Mutating a nanobody against an HTH arsR-type domain-containing protein

Target, an HTH arsR-type domain-containing protein from Pseudomonadota: MTDLTDTLKQLSALGQETRLLTFRALMEAGPEGLQAGAIAEHLDVAPNKLSGHLNILVNSGLVSVARDGRRMIYTARIDGVNQLLSVLVDNCCHGHPEVCDPLARKSKINC

Starting nanobody, numbered sequentially along the chain like the target: EVQLVESGGGLVQPGGSLRLSCAASGFTIGFSLLSWVRQAPGKGLEWIGRISAGRGERYNPSLKSLVTISRDNSKNTLYLQMNSLRAEDTATYYCARNSIKYGNAFDIWGQGTTVTVSS

Backbone model:
């Protein structure tokens, strides 16, 4: 897959309030991840509405899902986040160090 | 350091109103599930209500008409507005962050602020 196609899917996946908040919640939960029910309760969103959003996030490559027994555990994919950020700041933000410098300190993005 | 610090407590007359504040540091409240809880002297904890990242609000049904939870994301501060106060509302009021895994458990508590409703 090309970086442009993947980038467009990821930006589209995050361009919706529930999906952005879901992604942020999964980032906060860390590698343990969350079940859909915990996400729905945390965001105060109906579980049936959340399932469609989770599918979009998984298909974008920003979220992964795995079985833990009978439970489905969602996690944020750090590789997906790093890939997206790398595309956005590719070419080192010439003349705009205020964009790259904070991102480089918070993540391992080279600029 | 992750902290919650309540303020705005004090003495108020019956029938009065009071707004409590809860300043958060070390995290962004706009992405968190936050609750207000109170404890009257000699009593157990009573959940007042919560506000979610999506701005959904839930309240204890017995208190719903008397309280309003809000927040100001630019000040990273949670608020509790209380109206028509009575002596039974005398309590220590806490703000707390709900656990991201277990929404009915709390992983961060403030120190509390005391409200006394008395003539």
């Amino acid at each position: 897959m090309t970086d442009l196609t993947d980038t467009l899917k990821q930006l589209s996946a995050l361009g919706q309030e529930t999906r952005l908040l879901t992604f942020r919640a999964l980032m906060e939960a860390g590698p343990e991840g969350l079940q859909a029910g915990a996400i729905a309760e945390h965001l105060d969103v109906a579980p049936n509405k959340l399932s469609g959003h989770l599918n979009i996030l998984v298909n974008s490559g920003l979220v992964s899902v795995a079985r833990d027994g009978r439970r489905m555990i969602y996690t944020a994919r750090i590789d997906g986040v790093n890939q997206l950020l790398s595309v956005l700041v590719d070419n080192c933000c010439h003349g705009h160090p205020e964009v790259c410098d904070p991102l480089a300190r918070k993540s391992k993005i080279n600029c | 350091e992750v902290q919650l610090v309540e303020s705005g407590g004090g003495l108020v007359q019956p029938g009065g109103s009071l707004r409590l504040s809860c300043a958060a540091s070390g995290f962004t409240i706009g992405f968190s599930l936050l609750s207000w809880v109170r404890q009257a002297p000699g009593k157990g904890l009573e959940w007042i209500g919560r506000i979610s990242a999506g701005r959904g609000e839930r309240y204890n049904p017995s208190l719903k008409s008397l309280v309003t939870i809000s927040r100001d994301n630019s000040k990273n501060t949670l608020y509790l507005q209380m109206n028509s106060l009575r002596a039974e509302d005398t309590a220590t009021y806490y703000c707390a962050r709900n656990s991201i895994k277990y929404g009915n458990a709390f992983d961060i508590w403030g120190q509390g602020t005391t409200v006394t409703v008395s003539s």

All structures and binding outcomes below were computed, and none was measured in an experiment.

1. The binder mutation p.Leu33Val was evaluated for its effect on binding, and the prediction was neutral. In CDR1, Leu33 lay against target His42, and the shorter valine kept that contact, suggesting that either aliphatic side chain could serve. Binder Arg50 gained a hydrogen bond to the backbone of target Glu41. The starting design remained the parent, meaning the best design so far.

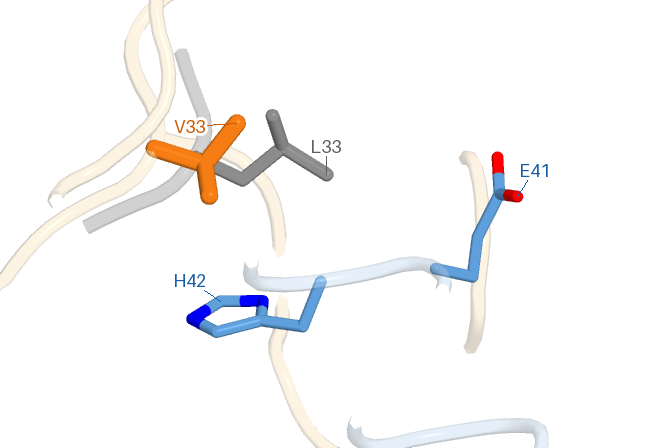
The p.Leu33Val site, with the old side chain gray, the new one orange, and target Glu41 and His42 blue. Each close-up shows one of several predicted models, with close polar atoms joined by dashes; only those that persist from model to model count as bonds in the text.

2. Computed against the parent, p.Gly103Ala was positive for binding. Gly103 in CDR3 only grazed target Glu41, whereas alanine packed against it. The added methyl group may have filled a small gap or restrained a flexible loop. Ala103 was carried forward.

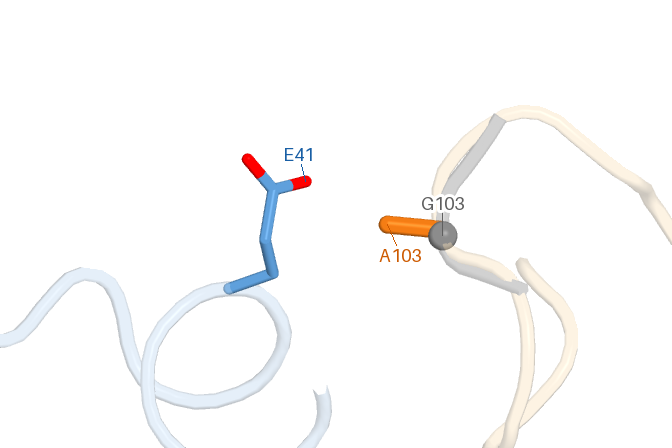
The p.Gly103Ala site beside target Glu41.

3. Carrying p.Phe31Asp/p.Ser52Tyr/p.Lys101Phe, the binder was predicted to bind far worse than the parent. Phe31 had rested on target Leu21 and Arg24, Ser52 had hydrogen-bonded to the backbone of target Leu43, and Lys101 had formed a salt bridge with target Glu32. Each replacement could have disrupted its local interaction, but the mutant could not be placed reliably, and no single mutation could be blamed.

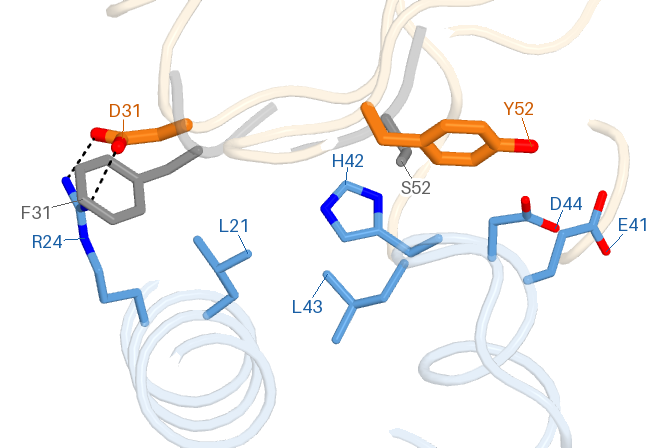
The p.Ser52Tyr and p.Phe31Asp sites with target Leu21, Arg24 and Glu41 through Asp44.

4. When p.Lys101His was evaluated, the predicted effect was neutral. In CDR3, lysine had contacted target Leu34 and paired with target Glu32. Histidine, usually uncharged, gave up the salt bridge and lay against target Ala29 and Glu32, while binder Asp107 came near the like charge of target Glu28. The salt bridge thus seemed dispensable, although the parent kept lysine.

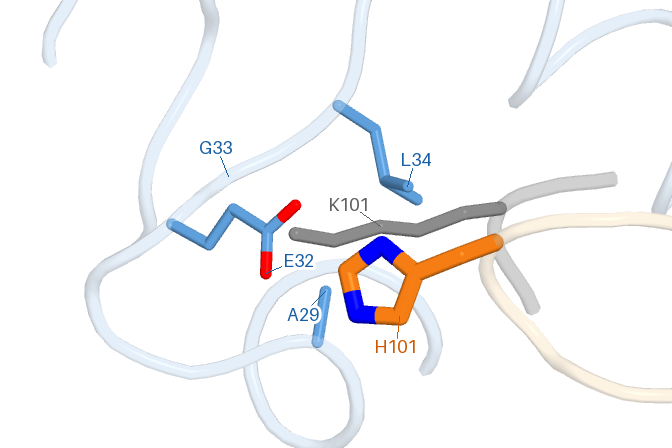
The p.Lys101His site with target Ala29, Glu32, Gly33 and Leu34.

5. The computed comparison of p.Ser32His with the parent was flat for binding. Ser32 in CDR1 made only marginal contact with target His42, and the larger histidine merely brushed target Glu28 and His42. The backbone of binder Phe31 gained a hydrogen bond to target His42 without evident benefit, and serine stayed.

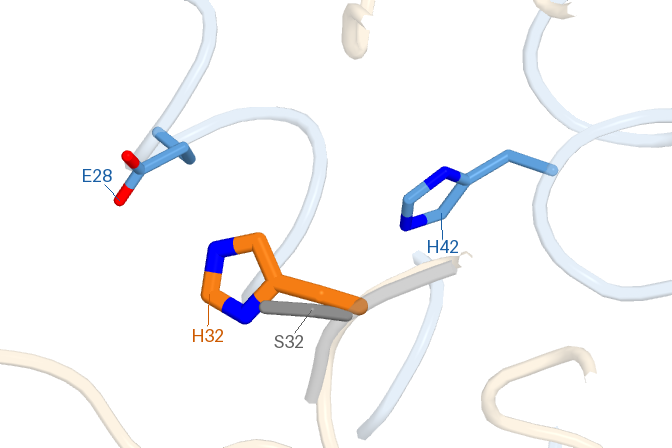
The p.Ser32His site near target Glu28 and His42.

6. With p.Ala53Ile, the binder was expected to bind far worse than the parent. Ala53 in CDR2 had packed against target Leu21, and the mutant yielded no trustworthy arrangement on the target. Although isoleucine is also hydrophobic, its bulky, beta-branched side chain may not have fitted the available space.

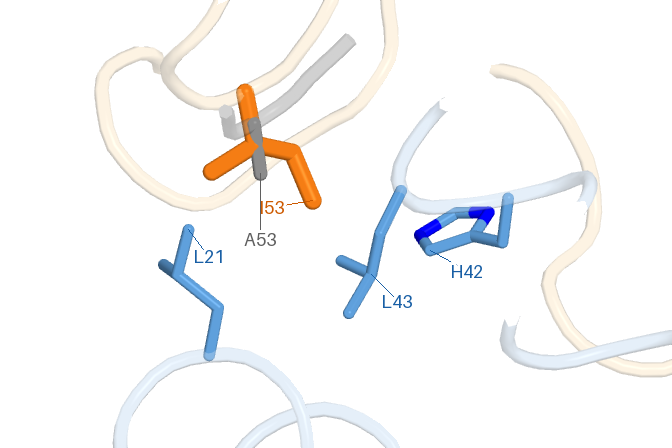
The p.Ala53Ile site with target Leu21, His42 and Leu43.

7. The combination p.Arg50His/p.Ser52Lys/p.Ala53Tyr was evaluated, and the prediction was strongly unfavorable. These CDR2 positions had supplied a salt bridge to target Glu41, a hydrogen bond to the backbone of target Leu43, and packing against target Leu21. No dependable complex emerged. Losing the charge pair and enlarging two small residues were plausible causes that this mutant could not separate.

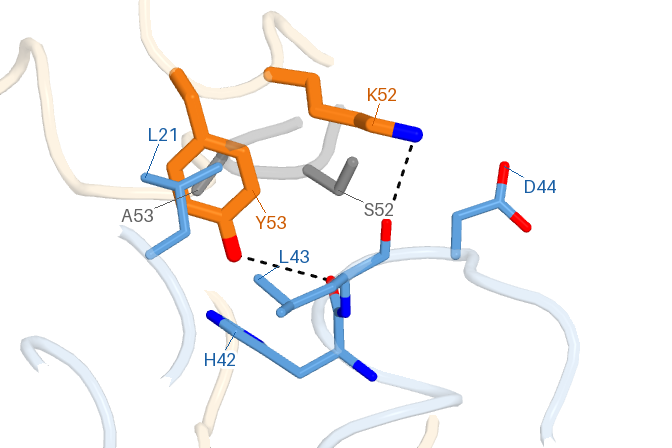
The p.Ala53Tyr and p.Ser52Lys sites with target Leu21, His42, Leu43 and Asp44.

8. Modelled against the parent, p.Phe31Met was negative for binding. The CDR1 phenylalanine had contacted both target Leu21 and Arg24, whereas methionine retained only the arginine contact. A broad, rigid ring probably covered this helical surface better than a narrow, flexible chain did.

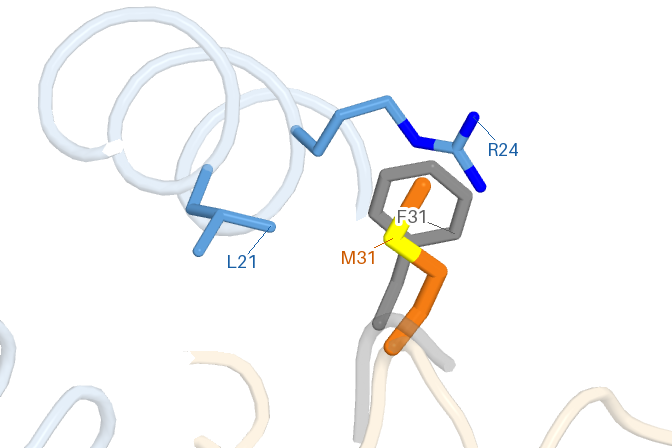
The p.Phe31Met site with target Leu21 and Arg24.

9. Carrying p.Leu33Lys/p.Ser52Tyr/p.Ile100Asp, the binder was predicted to bind much more weakly than the parent. Leu33 and Ile100 had both leaned on target His42, with Ile100 also reaching target Ala25, while Ser52 had met target Leu43. The mutant's placement was uncertain. Burying charges at formerly hydrophobic contacts could have been costly, as could the bulk of tyrosine.

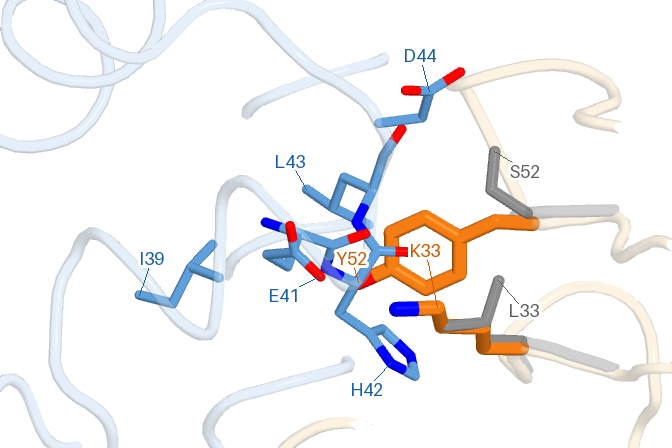
The p.Ser52Tyr and p.Leu33Lys sites, with the mutant overlaid on the parent's pose, near target Ile39 and Glu41 through Asp44.

10. The mutation p.Leu33His was assessed, and the computed verdict was strongly unfavorable. Leucine had packed against target His42, but with histidine no reliable binding mode was found. Because valine had been tolerated, this position seemed to prefer an aliphatic side chain to a polar ring.

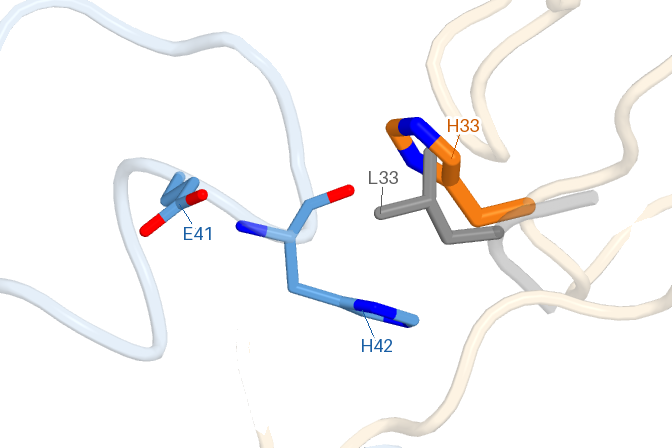
The p.Leu33His site with target Glu41 and His42.

11. Computed against the parent, p.Ala53Pro came out positive for binding. Alanine had packed only against target Leu21, while proline also reached target His42 and Leu43. Its compact ring apparently fitted where isoleucine had not, and may also have stiffened CDR2. Pro53 joined Ala103 in the parent.

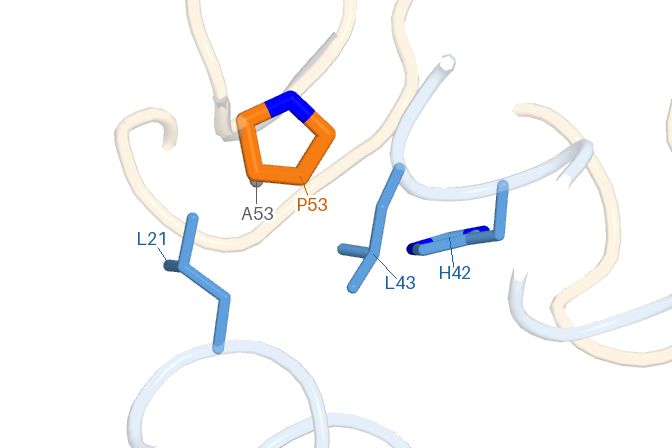
The p.Ala53Pro site with target Leu21, His42 and Leu43.

12. Bearing p.Ser99Leu, the binder was predicted to bind like the parent. Serine and leucine alike only skimmed target His42, so the added hydrophobic surface in CDR3 probably found little to cover. Elsewhere, binder Arg55 gained a salt bridge with target Glu17, and binder Ile100 reached target Glu28. The mutation was not kept.

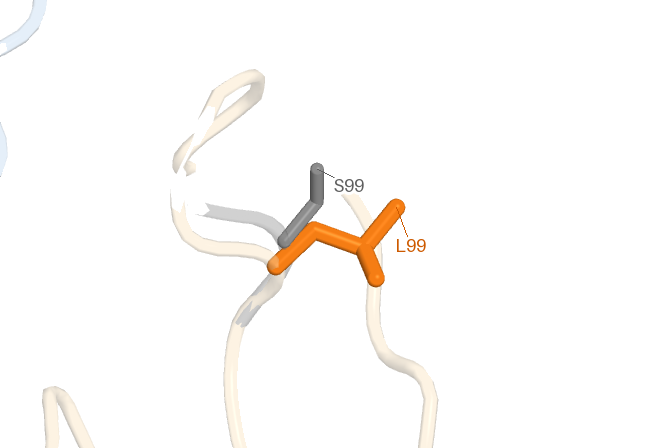
The p.Ser99Leu site, with no target residue near enough to be drawn.

13. The mutation p.Ser32His was evaluated in the Pro53 parent, and the prediction was unfavorable. Its faint contact shifted from target His42 to target Glu28. Binder Lys101 lost its salt bridge with target Glu32 and its packing against target Leu34, and binder Ala103 no longer packed against target Glu41. The same mutation had been neutral in mutant 5, so its effect appeared to depend on the surrounding sequence.

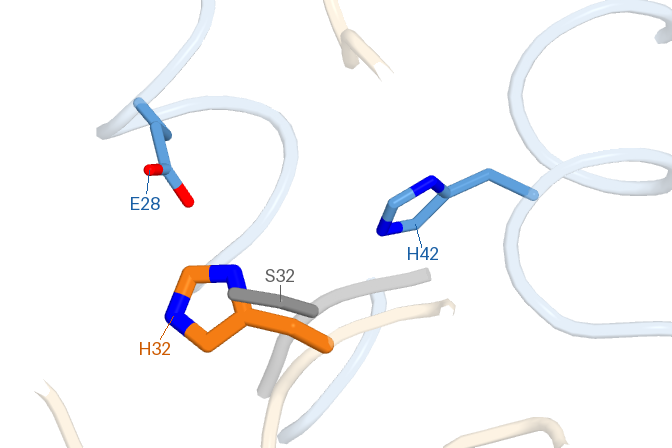
The p.Ser32His site with target Glu28 and His42.

14. Modelled against the parent, p.Leu33Ser/p.Ile100Ser/p.Ala103Tyr was strongly negative for binding. Leu33 had contacted target His42, Ile100 had nestled among target Ala25, Ala29, Leu34 and His42, and Ala103 had met target Glu41. No credible complex was obtained. The serines may have removed needed hydrophobic surface, and tyrosine may have crowded its site, but their effects were not isolated.

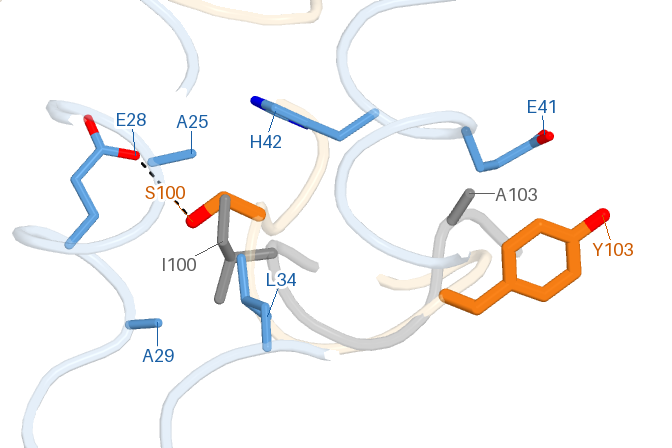
The p.Ile100Ser and p.Ala103Tyr sites with target Ala25, Glu28, Ala29, Leu34, Glu41 and His42.

15. Carrying p.Phe31Tyr, the binder was expected to bind about as well as the parent. Unlike methionine, tyrosine preserved the packing against both target Leu21 and Arg24, supporting the idea that the aromatic ring mattered. Binder Lys101 added packing against target Glu32, but the parent remained unchanged.

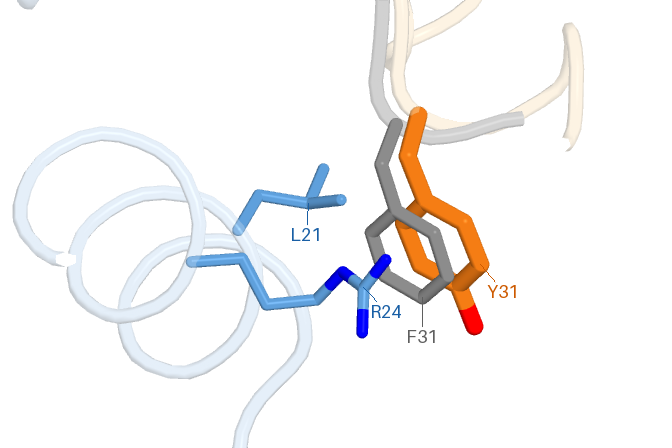
The p.Phe31Tyr site with target Leu21 and Arg24.

16. When p.Gly56Val was evaluated, the computed call was neutral. In CDR2, valine turned a glancing contact with target Asp44 into packing. That aspartate also gained a salt bridge with binder Arg50 and packing from binder Arg58, while binder Ile100 reached target Glu28. The added contacts brought no predicted benefit, so glycine stayed.

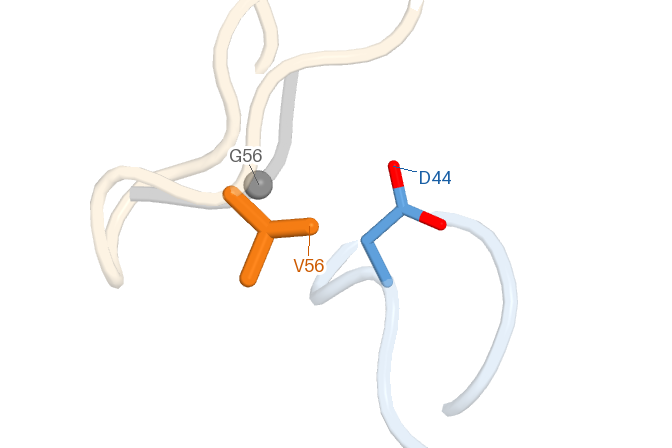
The p.Gly56Val site beside target Asp44.

17. Computed against the parent, p.Phe31Tyr/p.Ser99Asp/p.Tyr102Asp was positive for binding. Tyr31 still covered target Leu21 and Arg24, and its backbone hydrogen-bonded to target His42. Neither aspartate held a steady target contact, and the residues they replaced had made little or none. Binder Ile100 and Lys101 gained packing against target Glu28 and Glu32, respectively, while binder Ala103 lost its packing against target Glu41. Similar gains had appeared in neutral mutants, and Tyr31 alone had been neutral, so the contacts did not explain the result. All three mutations were carried forward.

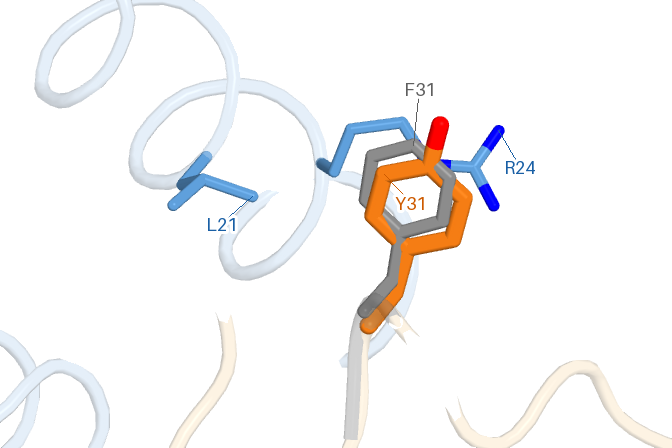
The p.Phe31Tyr site in the triple mutant, with target Leu21 and Arg24.

18. With p.Gly54Leu, the binder was predicted to bind better than the parent. Gly54 in CDR2 had scarcely reached target Glu17 and Leu21, whereas leucine packed against target Glu17, Thr18 and Leu21. It probably covered nonpolar surface on this helix that glycine had left exposed. Leu54 was kept.

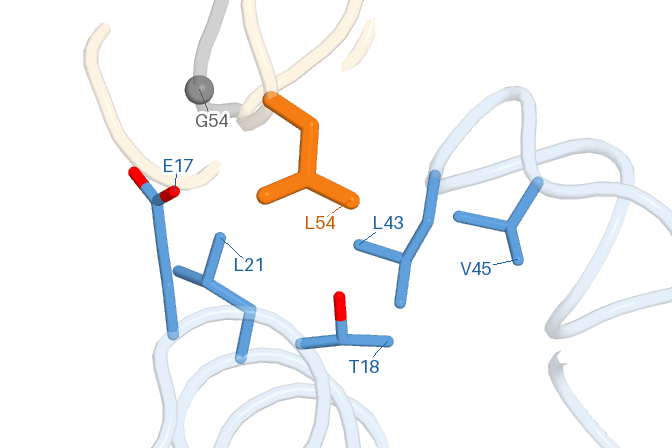
The p.Gly54Leu site with target Glu17, Thr18, Leu21, Leu43 and Val45.

The best design overall was mutant 18, which carried p.Phe31Tyr/p.Ala53Pro/p.Gly54Leu/p.Ser99Asp/p.Tyr102Asp/p.Gly103Ala. Its interface was modelled with confidence, and it was predicted to bind far better than the starting nanobody.

Final sequence: EVQLVESGGGLVQPGGSLRLSCAASGFTIGYSLLSWVRQAPGKGLEWIGRISPLRGERYNPSLKSLVTISRDNSKNTLYLQMNSLRAEDTATYYCARNDIKDANAFDIWGQGTTVTVSS

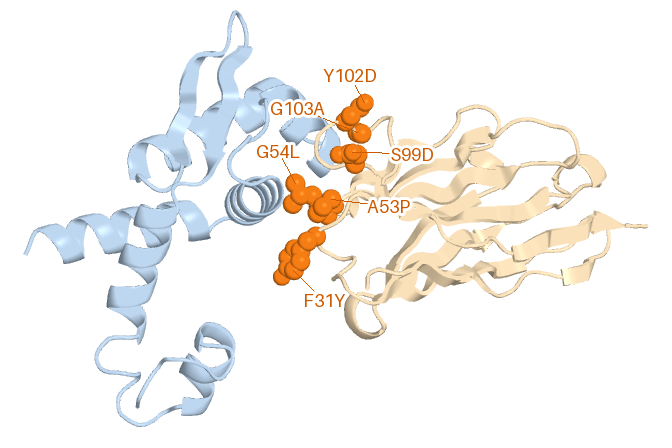
The whole final complex, with the target pale blue, the binder pale orange, and side chains differing from the start as orange spheres.

Taken together, the predictions favored a binder that covered target Leu21, His42 and Leu43 with closely fitting, largely nonpolar side chains. On the binder, this meant an aromatic ring at 31, leucine or valine at 33, compact proline at 53 and leucine at 54. Binder Ile100 extended the packing toward target Ala25 and Leu34, and the small Ser52 hydrogen-bonded to the backbone of target Leu43, although neither was mutated alone. Alanine was preferred to glycine at binder position 103.

Around this core, binder Arg50, Arg58 and Lys101 paired with target Glu41, Asp44 and Glu32, respectively, though histidine was tolerated at 101. The predictions disfavored methionine at binder position 31, histidine at 33, isoleucine at 53 and, once Pro53 was present, histidine at 32. They also strongly disfavored the combinations that put charged, polar or bulky residues at several contact positions at once.